Side-chain replacements in a nanobody designed against a Flavobacterium PrcB family protein

Target, a protease complex subunit PrcB family protein from Flavobacterium: MKQIITILSILLLLTSCSNDEQEETAVTFSVIAQDDQFNGDYNNPKINLVINNEAEWNTLKEKMSSYSVSTLKETEIDFTKYQIIAVFDEIRMSSGYSIEVTKVAENEHNRFVQIENFNPGGLSSIITQPFQIIKVSRSAKTVVFQQ

Starting nanobody, 126 residues: QVQLVESGGGPVEAGGSLRLSCAASGRTSSIAAMAWFRQAPGKEREFLSVLIRLLGTTSIADSVKGRFTMSRDPAKITVYLQMNGLKPEDTAVYYCAASETYDTQRYERPESYEDWGQGTQVTVSS

This is the structural model for those sequences.
Amino acid sequence: MKQIITILSILLLLTSCSNDEQEETAVTFSVIAQDDQFNGDYNNPKINLVINNEAEWNTLKEKMSSYSVSTLKETEIDFTKYQIIAVFDEIRMSSGYSIEVTKVAENEHNRFVQIENFNPGGLSSIITQPFQIIKVSRSAKTVVFQQ
Amino acid sequence: QVQLVESGGGPVEAGGSLRLSCAASGRTSSIAAMAWFRQAPGKEREFLSVLIRLLGTTSIADSVKGRFTMSRDPAKITVYLQMNGLKPEDTAVYYCAASETYDTQRYERPESYEDWGQGTQVTVSS
Repeated sequence: MKQIITILSILLLLTSCSNDEQEETAVTFSVIAQDDQFNGDYNNPKINLVINNEAEWNTLKEKMSSYSVSTLKETEIDFTKYQIIAVFDEIRMSSGYSIEVTKVAENEHNRFVQIENFNPGGLSSIITQPFQIIKVSRSAKTVVFQQ
Repeated sequence: QVQLVESGGGPVEAGGSLRLSCAASGRTSSIAAMAWFRQAPGKEREFLSVLIRLLGTTSIADSVKGRFTMSRDPAKITVYLQMNGLKPEDTAVYYCAASETYDTQRYERPESYEDWGQGTQVTVSS
């Protein structure tokens, strides 16, 4: 009798934790820009941005060099339908590095953004900052970046 | 592995000013956003301000706009909170927080920040 109650209590805790996990659903996204010449500022941090309004999107565009702006596939974003996710690598001392979002998926609470770095080393000794900007459906979910 | 240390707290009379500082160490290249929060006894943590390094912008909570100002040391990964016109209601533990992520919908939320200082007490007497 007492042993059964103890076992049931342990099983209830284990099953409660297991039952709270949810399946991930793939989320389509489009690449707006991918490059390594953002603005040449050596002091830029490694950063992940989630932008949900026009004012901050315009601020990001103002920080881009004219070259980087020219690479944007879209310059005007409808933030009632979309959000922008921008991922920036650390400052690199050569070309040949890249960063990209390889997968976006979500469950009921979170949107997961998988980031991958490609680091073969470059042929040129120049200062770069790899980045990628994507457009994805608007969501109020917490964005969790994974590398 | 970022470590944040707040300083500059203490007692102050109403109407006075204090300047808090937060010094970061460790892997500071991964620090992209730094924020100030406060927590009064029995209340939840309250967002005060955030500075985003890449964008060069700051946001400050309406409740303290005009009295509090966030700034940084351009030579170091150090941020400041200048607090003027202090009131007894400003009595709280003040926290510095940092993240490698900035989200325009969530920057006011404590859970958006991975690294936290231990806090500095500000006590405003009437």

Numbering is sequential along each chain, not by an antibody scheme. The site centred on the target's I47–I51 strand, flanked by the N43–K46 loop, the E56–K63 helix and the R138–F145 stretch. The nanobody's CDR3 paired with the strand, CDR2 reached the loop and helix, and CDR1 met K46 and I47. All structures and binding outcomes were computed, not measured. Each variant was built on, and compared with, the best design so far, called the incumbent.

R106→N replaced a CDR3 arginine that hydrogen-bonded to target T142 and the backbone of A140 and K141. In predicted binding, it was a large step backward. Asparagine only grazed T142, and binder E100 lost its salt bridge to target K46. The shorter reach may have mattered in this background.

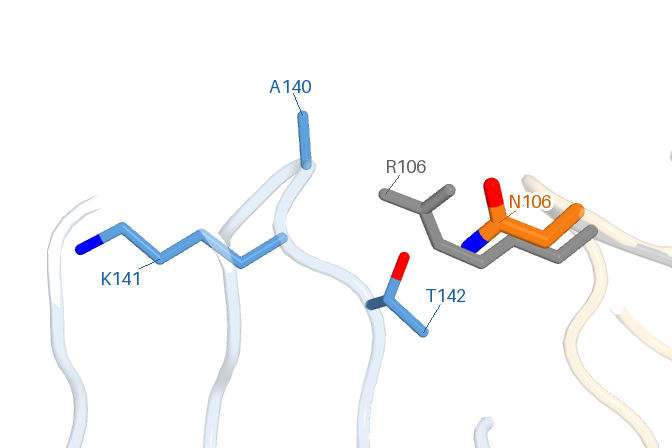
R106→N beside target A140, K141 and T142, with the old side chain gray, the new one orange and target residues blue. The close-ups each come from a single predicted structure, whose polar contacts are dashed; a bond that most other predictions lack is treated as absent in the text.

E100→G removed the CDR3 glutamate that formed that salt bridge and bonded through its backbone to target N48. The replacement was predicted to make the binder superior, and it was carried forward. The backbone bond survived. The salt bridge was evidently dispensable, and glycine may have eased the strand pairing.

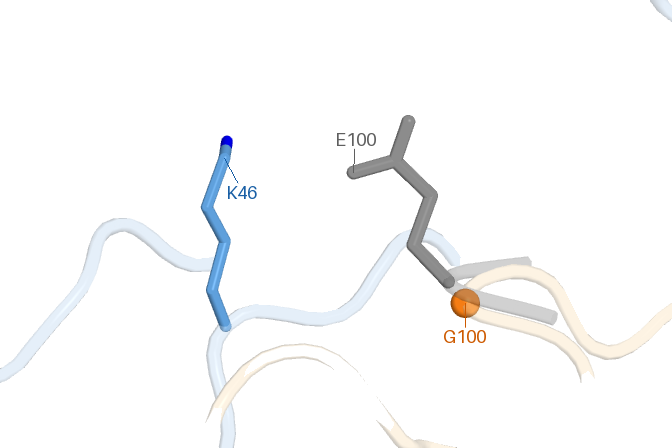
E100→G near target K46.

I52→M + L55→R + T101→A altered two CDR2 residues and one in CDR3, which respectively brushed target L49, rested on T59 and L60, and lay against F145. The set yielded a far looser predicted binder. No reliable pose emerged. A charge beside L60 could be unfavorable, but the replacements could not be separated.

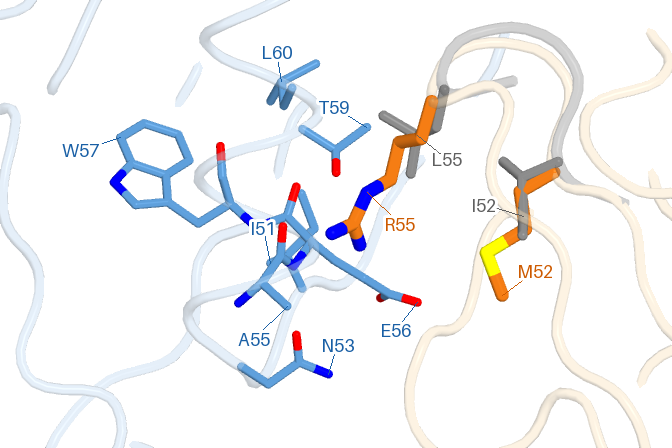
L55→R and I52→M laid onto the earlier pose, near target E56, T59 and L60.

Q105→G removed a CDR3 side chain that lay against target N52 and hydrogen-bonded to it and to the S139 backbone. It rendered the binder much less potent in the model. Glycine scarcely reached N52, and binder G100 lost its bond to target N48, suggesting that glutamine helped hold the loop in place.

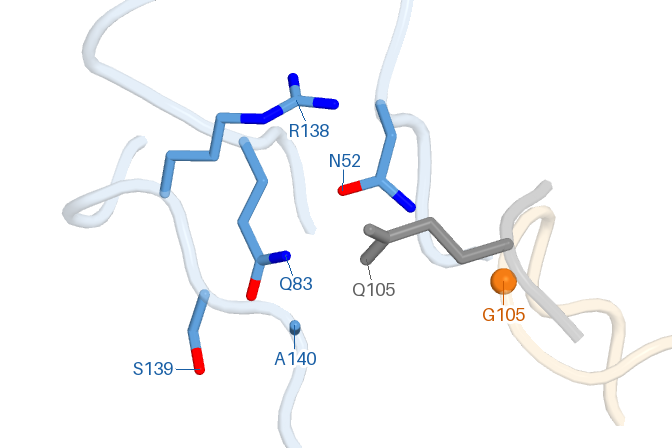
Q105→G near target N52, R138 and S139.

For T57→I, at a CDR2 position in faint contact with target T59, the computed binding call was weaker than for the incumbent. Isoleucine sat more closely against T59, so the contacts did not explain the loss.

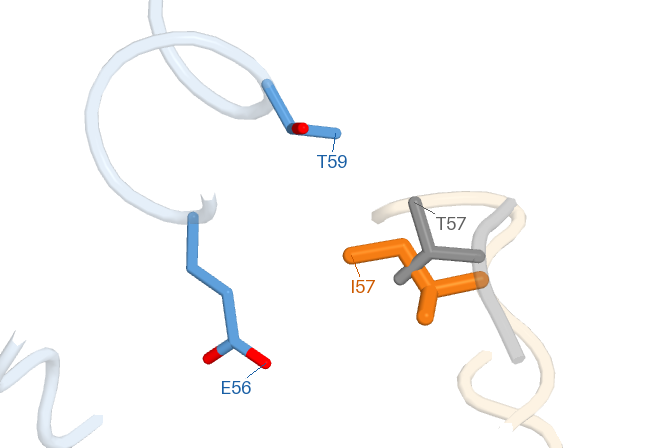
T57→I near target E56 and T59.

T101→V + T104→S + R106→N changed three CDR3 residues. The first lay against target F145, the second bonded to V50 and N52 and touched E56, and the third bonded to A140 and T142. The set was predicted to stabilize the complex and became the incumbent. Valine kept the F145 contact, and serine kept the hydrogen bonds without touching E56. Asparagine again only grazed T142, and binder Q105 lost its bond to target N52. Valine may suit the aromatic ring better, but no single replacement could be credited. R106→N had been costly alone, so its effect apparently depended on its neighbors.

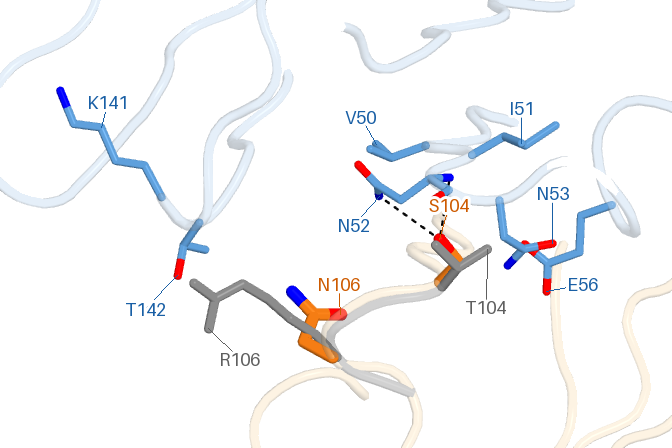
T104→S and R106→N near target V50, N52, E56 and T142.

Y102→V replaced a CDR3 tyrosine that paired with the backbone of target N48 and V50, lay against L49 and E56, and hydrogen-bonded to E56. Predicted binding fell far below the incumbent's. Valine kept the pairing and the L49 contact but lost E56, while binder S29 and G100 lost their backbone bonds to target K46 and N48. The tyrosine probably braced the loop by spanning strand and helix.

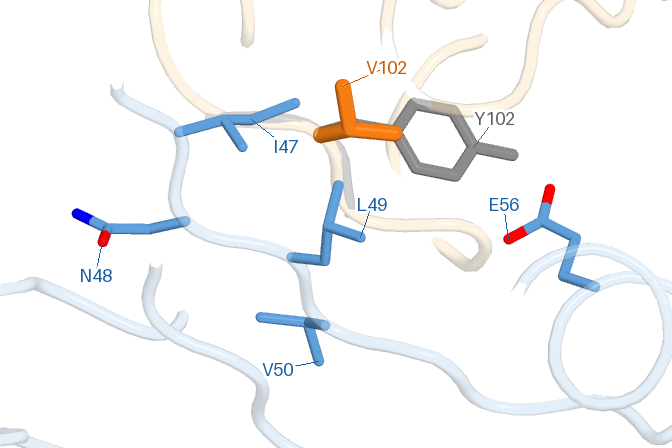
Y102→V near target N48, L49, V50 and E56.

I52→K, at the CDR2 position that lightly touched target L49 and E56, was expected to make the binder inferior. Lysine formed a salt bridge with E56, and binder Q105 regained its bond to target N52, but binder R53 lost its bond to the target N43 backbone. The salt bridge may not have repaid the cost of confining a charge near L49.

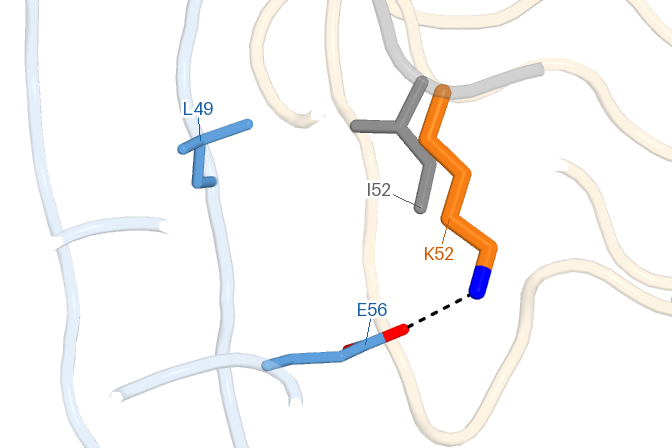
I52→K near target L49 and E56.

I52→R + L55→P + Q105→E changed the same isoleucine, the leucine on target T59 and L60, and the glutamine contacting N52 and S139. The result was a much looser predicted binder, for which no pose could be trusted. Proline may have distorted CDR2, though either new charge could also have contributed.

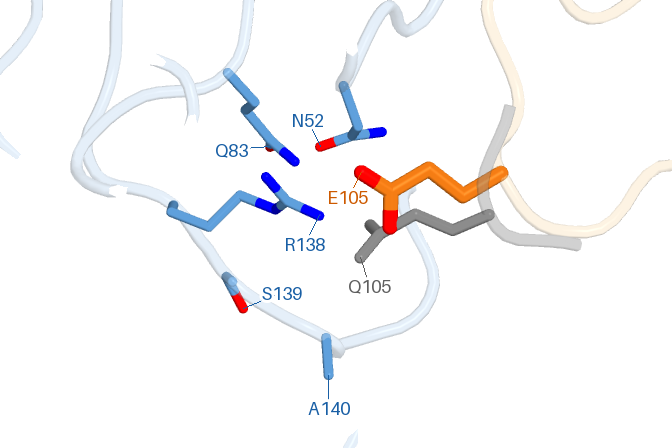
Q105→E laid onto the earlier pose, near target N52, R138 and S139.

I52→W + Y102→F + S104→D altered the residues that respectively brushed target L49 and E56, spanned strand and helix, and bonded to V50 and N52. Modelled potency dropped sharply. Tryptophan made only marginal contact with E56. Phenylalanine added contacts with V50 and I51 but could not hydrogen-bond to E56, which bonded to binder T57 instead. Aspartate added bonds to target N53 while lying against E56. The missing hydroxyl or the adjacent negative charges may have outweighed the added contacts.

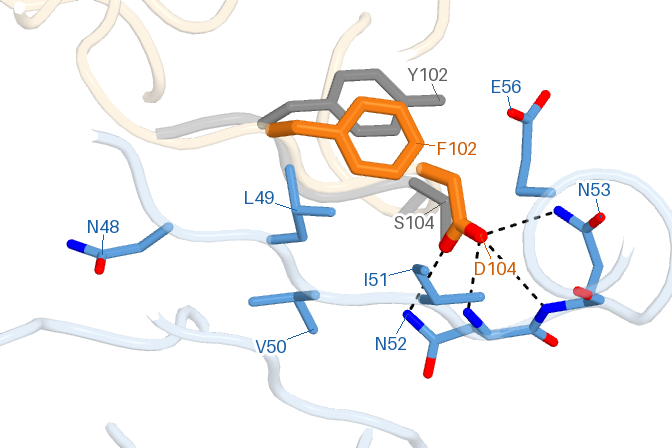
S104→D and Y102→F near target V50, I51, N52, N53 and E56.

For L55→I + Y102→K + S104→G, which changed the leucine on the target helix and two residues paired with the target strand, the predicted call was greatly weakened binding. The pose shifted. Isoleucine met target L49, I51, E56 and L60, lysine merely brushed F145, and glycine bonded to the F145 backbone. Binder S29, L54 and G100 lost their contacts with target K46, N44 and N48, respectively. The loss of strand pairing was a likely cause, although no replacement was isolated.

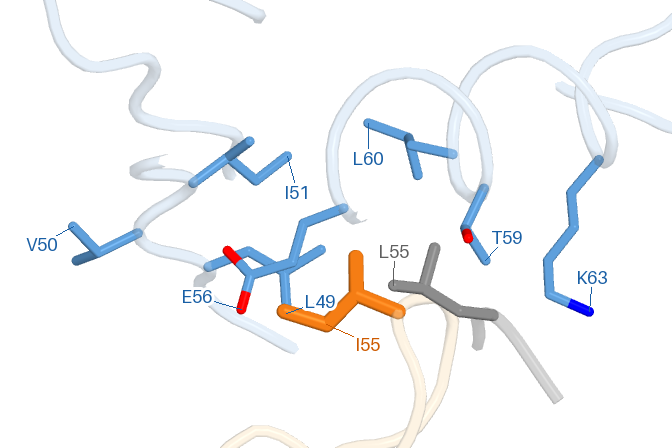
L55→I near target L49, I51, E56, T59 and L60.

A32→N + I52→N + L54→D put polar groups in place of the CDR1 alanine on target I47, the isoleucine near L49 and E56, and the CDR2 leucine set among F38, N44, I47 and F88. The set was computed to destabilize the complex severely, and the binder could not be placed with confidence. This largely hydrophobic patch would presumably offer little compensation for stripping water from such groups.

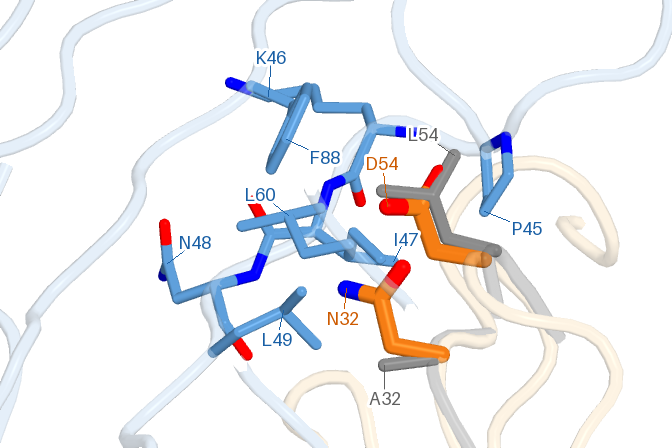
L54→D and A32→N laid onto the earlier pose, near target P45, I47 and F88.

A33→V enlarged a CDR1 residue that had no persistent target contact. In predicted binding it improved on the incumbent, and it was retained. Valine lightly touched target I47, and binder A32 gained contact with target P45. The added bulk may have settled CDR1 against this nonpolar surface.

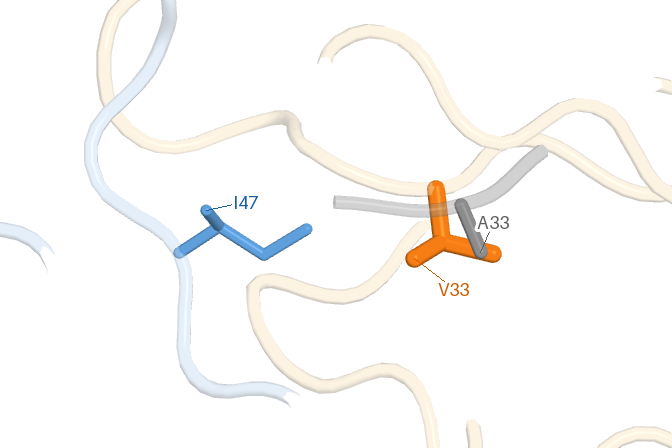
A33→V near target I47.

Y102→R replaced the tyrosine contacting target N48, L49, V50 and E56. The variant was predicted to be far inferior. Arginine made no lasting target contact, not even with the acidic E56. Binder G100 lost its bond to target N48, and binder D103 and S104 lost contact with V50. A flexible, charged chain apparently could not stand in for the ring.

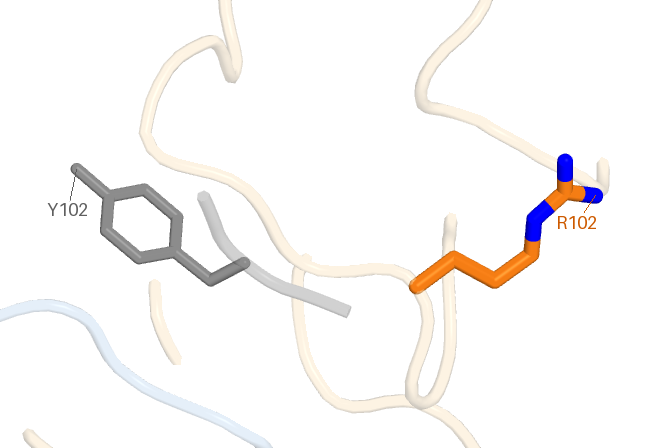
Y102→R, with the old binder laid onto the new pose and no target residue close enough to be drawn.

S30→L, at a CDR1 position that grazed target K46, yielded a predicted binder about equivalent to the incumbent and was not retained. Leucine lay against K46, and binder R27 gained a salt bridge with target E90. These contacts may have been too peripheral to matter.

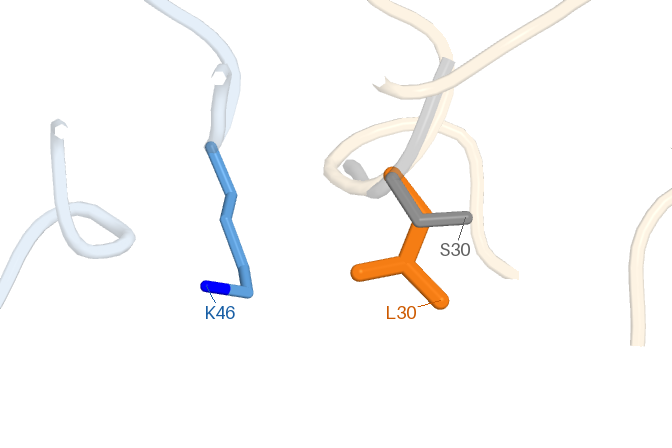
S30→L near target K46.

The best design carried A33→V + E100→G + T101→V + T104→S + R106→N and was predicted to bind far better than the start, with a confidently modelled interface.

Final sequence: QVQLVESGGGPVEAGGSLRLSCAASGRTSSIAVMAWFRQAPGKEREFLSVLIRLLGTTSIADSVKGRFTMSRDPAKITVYLQMNGLKPEDTAVYYCAASGVYDSQNYERPESYEDWGQGTQVTVSS

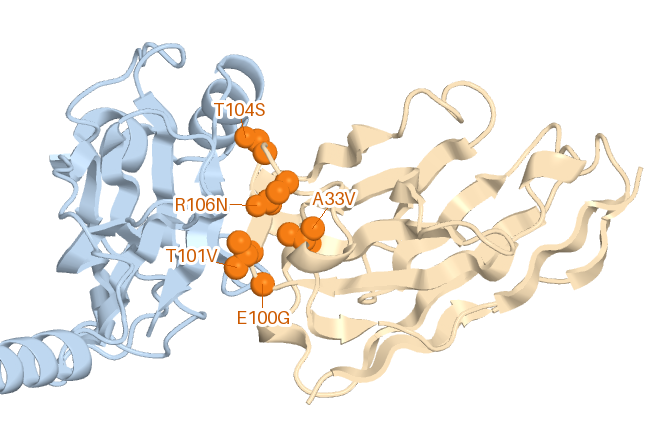
The final complex, with the target pale blue, the binder pale orange and side chains that differ from the start as orange spheres.

Overall, the predictions favored backbone pairing of binder positions 100, 102 and 104 with target N48 and V50. They favored tyrosine at 102, reaching target L49 and E56, as every variant lacking it fared far worse. Glycine was preferred to glutamate at 100, and glutamine to glycine at 105, beside target N52 and S139. The best design also had valine at 101 against target F145 and a small hydroxyl side chain at 104 bonding to N52.

Outside CDR3, the predictions favored nonpolar side chains: alanine at 32 and valine at 33 near target I47, leucine at 54 against F38, I47 and F88, and leucine at 55 on T59 and L60. The evidence for 32, 54 and 55 came only from combined replacements. The predictions disfavored lysine at 52, isoleucine at 57, variants that put polar or charged groups on the hydrophobic patches, and changes that disturbed the strand pairing. An added salt bridge or contact was not in itself enough to improve predicted binding.